# Redesigning an antibody against archease

The target was the protein archease from the TACK group.

Target sequence: MKRFEFLEHTSDAYVAAYGRTLEEAFENAALAMFEVMTDTSKVEPRERFEVSATGFDLYSLLYNWLEELLIIYYVNNVLLSRFKVREIAREGEEYHIAGEAYGEPFDPSRHEQRVEVKAVTYSLMEIKEKDGEYEVRVVFDI

Starting antibody Fv, numbered sequentially along each chain: VH: QVQLQQSGAELVRPGTSVKVSCKASGYTFDGGDTEWIKQRPGQGLEWIGVIGPYADQTNYNEKFRVKATLTADKSSSTAYMQLSSLTSDDSAVYFCARRLLIYWGQGTLVTVSA VL: DIVMTQAAPSVPVTPGESVSISCRSSKSMLKKYYFDRLFWFLQRPGQSPQVLIYRASYTVSGVPDRFSGSGSGTAFTLRISRVEAEDVGVYYCMQDFRRRLTFGSGTRLEIK

Folding the sequences together gives this model.
């Protein structure tokens, strides 16, 4: 199964990410976000970051999951290349996600500088399940 | 470069209302939360509330639930806070902040004077 | 409601010394799905607050490595080694839980 693919968009990065579980699709959306910015295969998963978020629906959960990861990039100057979602769960009317991400400090001598993701957006966002497989779509502002 | 530009200082009378703006540039406003924080002269920071433009999701500090009304305009990348029924206790600097308080506006001084 | 307590309203320090600033939460907000969403801010005179530490222990890029955060649950510490004159200001802790923010009362760092 392909983890993600970039779709045609006139000005931003539009991604479809796939998984056999919703957790896996969220992981692969995160990987795609960093692939916009760099070649993630050249980013060593040296440092571990605990990550969690909440949402009032699955769309805001996906948004907040990706935003927490993007903040690590902006705040710690870290590129991430491995993602593990341990759980997505519903508690009453609120969704929760808990997981971890791995990467290393940005090094311009080792890491490709493609284009920076300025923001996660709700534009064209989709979360779909069909035949036991999950697909999420998201636009990143570049 | 992300920048948050707040509206200018306000000198207002008790019992009136004031509206403070916070405009973002260099950052897509689409889904991000805007936080509002109060600081009285010589005092600490006090959270007022948050607004997210996706579905206009708000959450308020109960102390401010009647005092403050948070709104946002996605088309202009601007968040607003309206303070009503002003008293001298409302005289403070008001900050907006975004991206989990990584980005802060410069603050807006509101002075309530008879 | 959560109360964040910074017991010391001010801390005097001689340049070059190390100092610790404490922050306590009235409740532990840790759950299976959360880590401590605990922040430390510095507000210098006449300026907006600036984040130094997030997630209790992660130092923000560009913040000197003499700043460090530790603790979990209900007790948190900001340590500043080899204090410099530019470190003067008020330090706030803040906890984010379910989109509700609570600031500590602040601790003023003063050079003696």

All structures and binding outcomes here were predicted by computation, and none was tested experimentally.

## Mutant 1

With heavy-chain tyrosine 54 to arginine, heavy-chain tyrosine 103 to threonine and light-chain tyrosine 33 to arginine, the predicted complex seemed more loosely bound than the starting design. Both arginines formed salt bridges, but heavy-chain position 54 stopped packing against target Phe56, Ser60 and Tyr122, and light-chain position 33 lost target Ser52 and Ala89. Charge pairing apparently did not make up for the rings. Heavy-chain Tyr103 had made little contact.

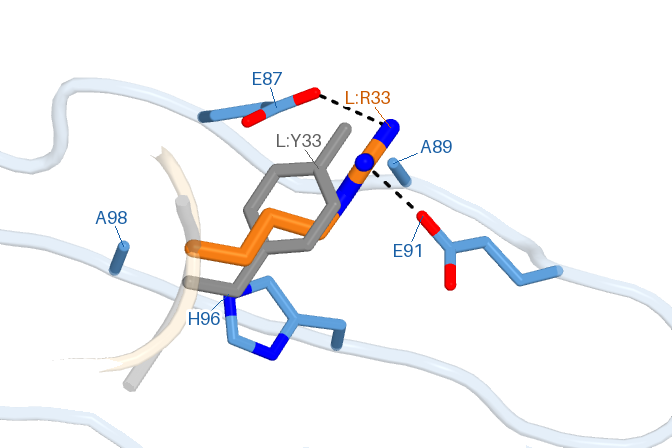
Light-chain tyrosine 33 (gray) to arginine (orange), with target Glu87, Ala89, Glu91 and His96 (blue). Here and below, any dashes link polar atoms that lie close in one sampled model; some don't hold up in repeat predictions, and the text doesn't count them.

## Mutant 2

Heavy-chain tyrosine 54 to phenylalanine came with light-chain tyrosine 34 to aspartate. The computed verdict: strongly destabilizing for binding. No reliable pose emerged, but the substitutions removed a hydroxyl from the residue hydrogen-bonded to target Asp57 and a ring resting on target Thr54 and His96.

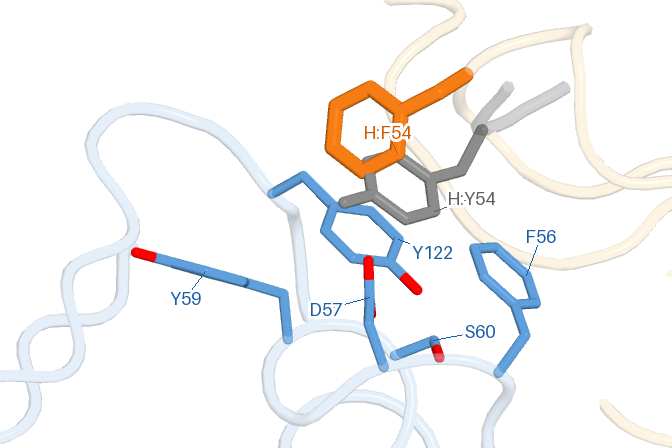
Heavy-chain tyrosine 54 to phenylalanine, with target Phe56, Asp57 and Tyr122.

## Mutant 3

Our model suggested that heavy-chain glycine 31 to aspartate, heavy-chain tyrosine 54 to phenylalanine and light-chain tyrosine 58 to tryptophan greatly hindered recognition of the target. The antibody could not be placed with confidence. Losing the hydrogen bond to target Asp57 was again a possible cause.

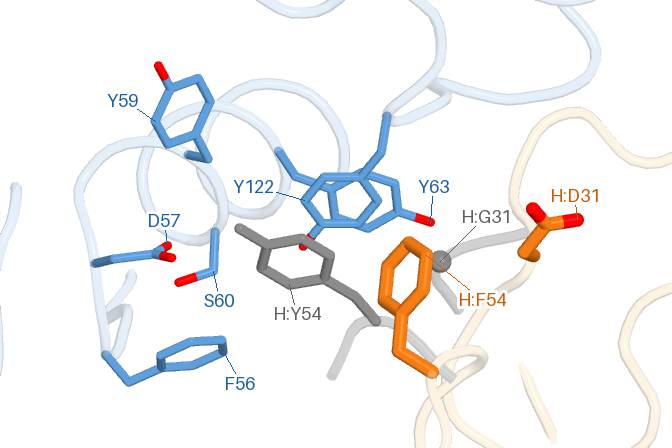
Heavy-chain glycine 31 to aspartate and tyrosine 54 to phenylalanine, overlaid on the earlier pose, with target Asp57, Tyr63 and Tyr122.

## Mutant 4

With heavy-chain tyrosine 54 to glycine and arginine 99 to methionine, the modelled complex seemed far more loosely bound, and its pose was uncertain. Heavy-chain Arg99 had formed a salt bridge with target Glu67, which uncharged methionine could not supply, while glycine removed Tyr54's entire side chain.

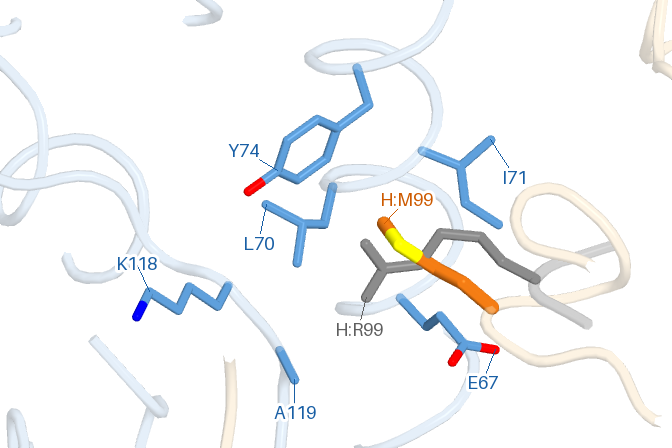
Heavy-chain arginine 99 to methionine, with target Glu67, Ile71, Tyr74 and Lys118.

## Mutant 5

For heavy-chain glycine 31 to serine and light-chain tyrosine 34 to asparagine, the predicted verdict was strongly destabilizing for binding. No dependable pose showed why, though asparagine probably could not reproduce the ring's packing against target Thr54 and His96. The starting design remained the running best.

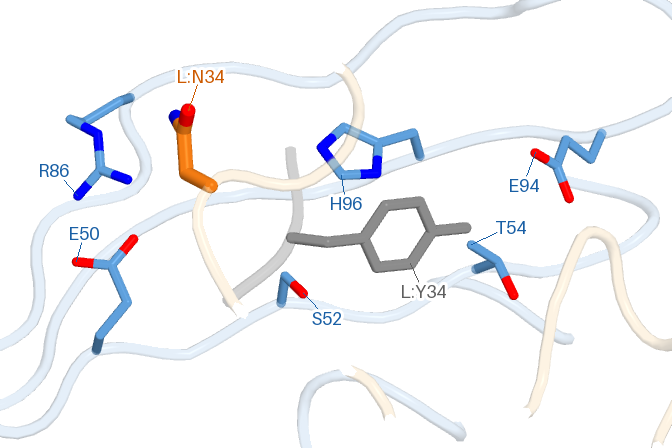
Light-chain tyrosine 34 to asparagine, with target Thr54 and His96.

## Mutant 6

Our model suggested that heavy-chain alanine 55 to arginine and glutamine 57 to histidine enhanced recognition, making this the running best. Both positions still rested against target Phe56, and the arginine added a salt bridge to target Asp57. Unlike Mutant 1, this one gained that bridge while keeping heavy-chain Tyr54, which may explain the difference.

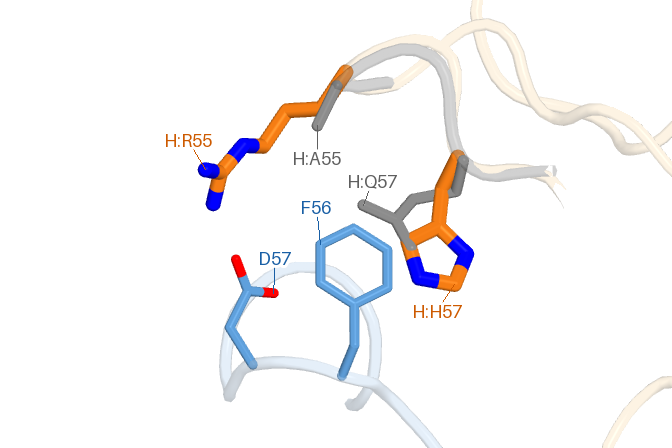
Heavy-chain alanine 55 to arginine and glutamine 57 to histidine, with target Phe56 and Asp57.

## Mutant 7

With heavy-chain tyrosine 54 to glycine and light-chain arginine 98 to histidine, the predicted complex seemed more loosely bound than the running best. Glycine only grazed target Tyr122 where the ring had packed broadly, and histidine offered target Glu94 a hydrogen bond in place of a salt bridge. Either loss could have mattered.

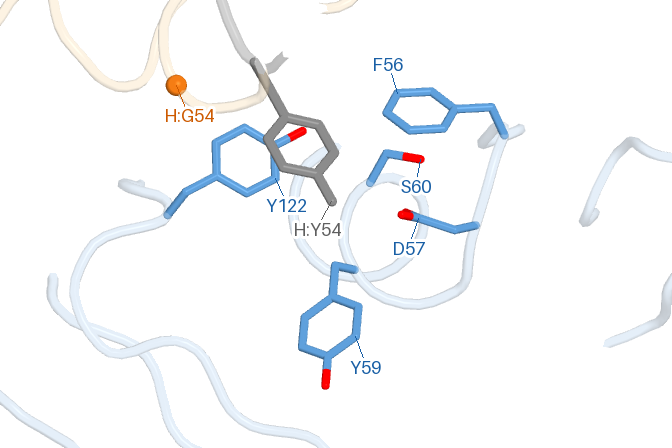
Heavy-chain tyrosine 54 to glycine, with target Phe56, Asp57 and Tyr122.

## Mutant 8

Heavy-chain arginine 99 to asparagine came with light-chain phenylalanine 35 to tyrosine. The computed verdict: destabilizing for binding. The tyrosine added a hydrogen bond to the backbone of target Ser52. That was probably outweighed by the short, neutral asparagine, which gave up the salt bridge to target Glu67 and the hydrogen bond to target Lys118's backbone.

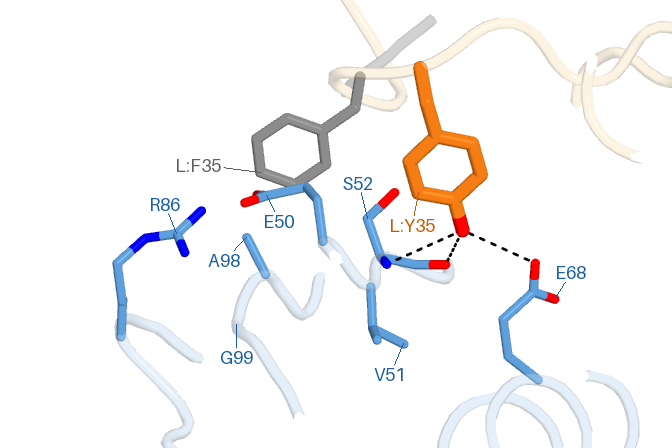
Light-chain phenylalanine 35 to tyrosine, with target Glu50, Val51 and Ser52.

## Mutant 9

Our model suggested that heavy-chain tyrosine 54 to phenylalanine, heavy-chain isoleucine 102 to phenylalanine and light-chain tyrosine 58 to tryptophan hindered recognition. The latter two added packing against target Ile71 and Ile72, respectively. However, heavy-chain Phe54, lacking a hydroxyl, lost the hydrogen bond to target Asp57, along with packing against target Phe56 and Ser60. Those losses plausibly dominated.

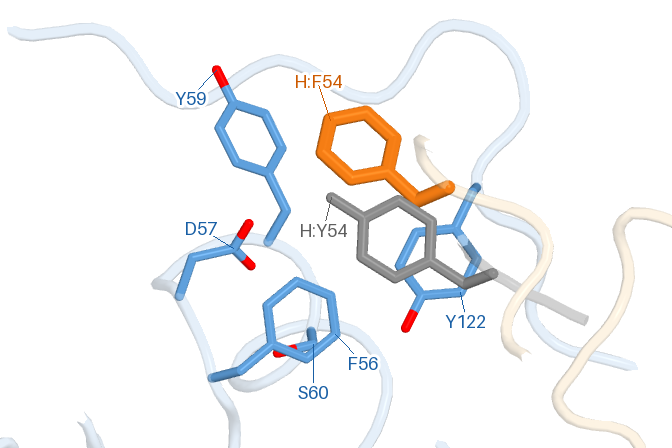
Heavy-chain tyrosine 54 to phenylalanine, with target Asp57, Tyr59 and Tyr122.

## Mutant 10

With light-chain tyrosine 33 to glutamine and threonine 59 to isoleucine, the modelled complex seemed about as tightly bound, so Mutant 6 remained the running best. Position 59 bonded to target Asn76 through its backbone, which isoleucine preserved. Glutamine lost the ring's contacts with target Glu87, Ala89, Glu91 and His96, and the contacts did not explain why this cost so little.

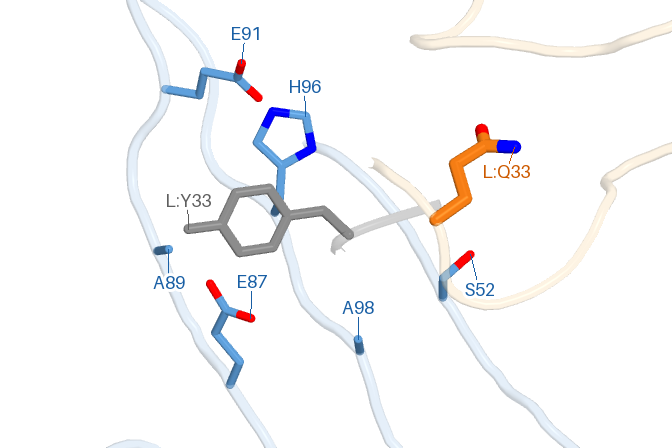
Light-chain tyrosine 33 to glutamine, with target Ser52, Glu87 and His96.

## Mutant 11

For heavy-chain glycine 31 to aspartate and light-chain tyrosine 58 to tryptophan, the predicted verdict was stabilizing for binding, and both were carried forward. Where glycine had made scant contact, aspartate packed against target Thr121 and Tyr122 and hydrogen-bonded to target Tyr63 and the Tyr122 backbone. The larger tryptophan ring kept target Phe49 and reached Ile72. Both substitutions had appeared in Mutant 3, casting suspicion on its heavy-chain Phe54, although the parent designs also differed.

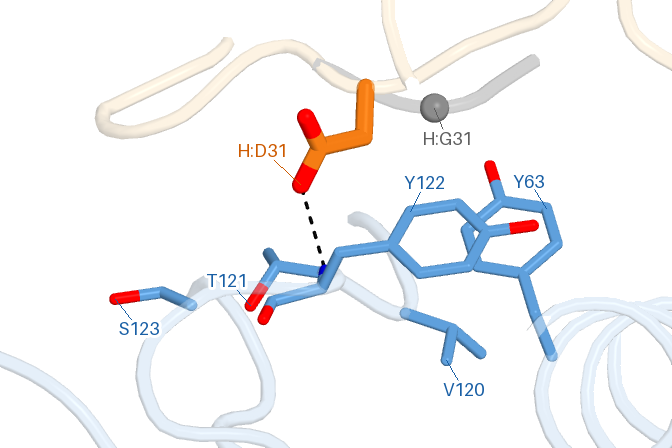
Heavy-chain glycine 31 to aspartate, with target Tyr63, Thr121 and Tyr122.

## Mutant 12

Our model suggested that heavy-chain glycine 26 to asparagine, heavy-chain aspartate 33 to serine and light-chain tyrosine 33 to isoleucine hindered recognition, so none was kept. The contacts offered no clear reason: all three old residues only brushed the target in the running best, and the asparagine even gained a backbone hydrogen bond to target Lys118.

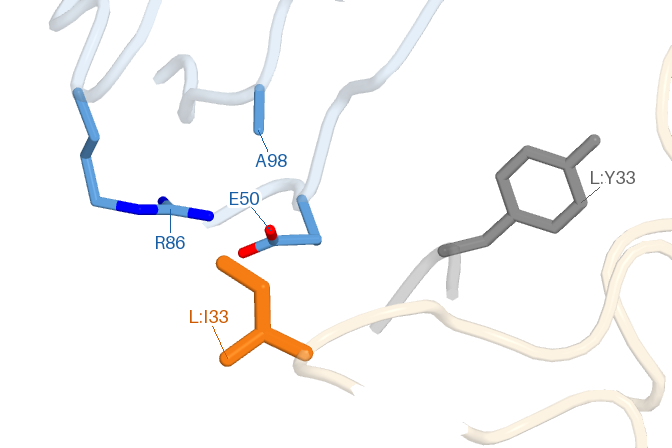
Light-chain tyrosine 33 to isoleucine, with the old antibody overlaid on the new pose beside target Glu50, Arg86 and Ala98.

## Mutant 13

With light-chain lysine 32 to glutamine, tyrosine 33 to phenylalanine and phenylalanine 35 to glutamine, the predicted complex seemed more tightly bound and became the running best. Positions 32 and 33 had hardly engaged the target in its parent. Now light-chain Gln32, able to both donate and accept hydrogen bonds, linked to target Arg86 and Glu87, while light-chain Phe33 lay across target Glu87, Ala89, His96, Ile97 and Ala98. Together these gains apparently outweighed position 35's lost packing against target Glu50, Val51 and Ser52.

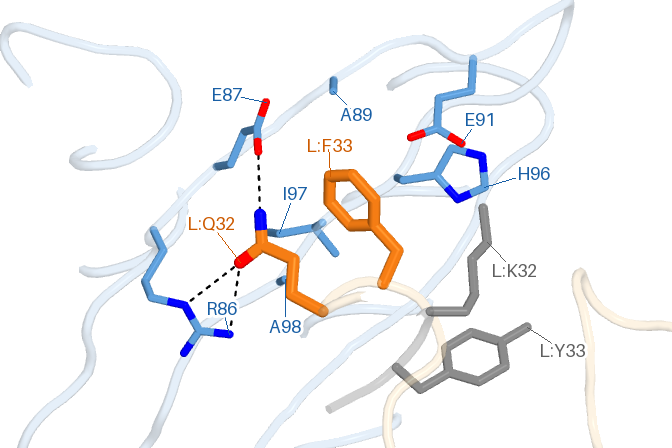
Light-chain lysine 32 to glutamine and tyrosine 33 to phenylalanine, with target Arg86, Glu87, His96 and Ala98.

## Mutant 14

Light-chain arginine 55 to aspartate came with light-chain arginine 98 to phenylalanine. The computed verdict: strongly destabilizing for binding. The arginines had formed salt bridges with target Glu68 and Glu94, respectively. No trustworthy pose remained, but neither replacement could supply a positive charge, and aspartate may have repelled Glu68.

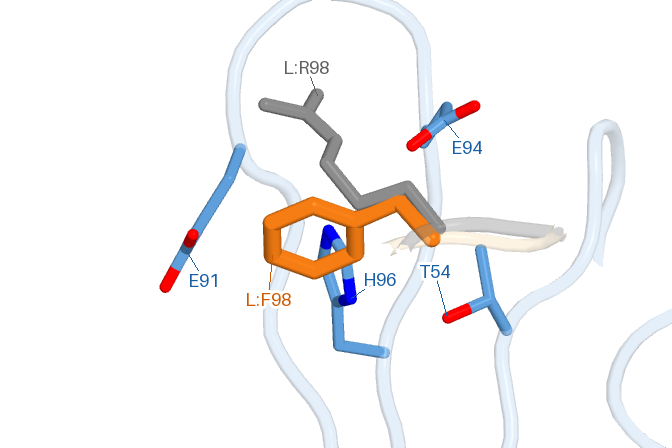
Light-chain arginine 98 to phenylalanine, overlaid on the earlier pose, with target Glu91 and Glu94.

## The resulting design

Mutant 13 was the overall best, with far better predicted binding than the start. It carried heavy-chain Asp31, Arg55 and His57, and light-chain Gln32, Phe33, Gln35 and Trp58.

Final sequence: VH: QVQLQQSGAELVRPGTSVKVSCKASGYTFDDGDTEWIKQRPGQGLEWIGVIGPYRDHTNYNEKFRVKATLTADKSSSTAYMQLSSLTSDDSAVYFCARRLLIYWGQGTLVTVSA VL: DIVMTQAAPSVPVTPGESVSISCRSSKSMLKQFYQDRLFWFLQRPGQSPQVLIYRASWTVSGVPDRFSGSGSGTAFTLRISRVEAEDVGVYYCMQDFRRRLTFGSGTRLEIK

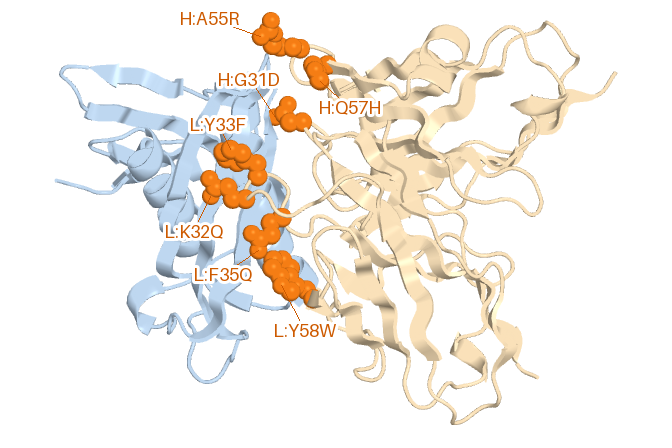
The final complex, with the target pale blue, the antibody pale orange and the changed side chains as orange spheres.

## What archease wanted from a binder

Because substitutions always came in groups, each position's role remained an inference. The predictions favored arginines facing the target's acidic residues: heavy-chain Arg55 and Arg99 at Asp57 and Glu67, and light-chain Arg55 and Arg98 at Glu68 and Glu94. They also favored heavy-chain Tyr54, with both ring and hydroxyl, since every mutant replacing it fared worse.

Elsewhere, they favored light-chain aromatics at positions 33, 34 and 58 against the target's strands, though position 33 once tolerated glutamine, and hydrogen bonding from heavy-chain Asp31 and light-chain Gln32. They argued against small polar replacements for light-chain Tyr34, and against giving up heavy-chain Tyr54 or a salt-bridging arginine for extra contacts elsewhere.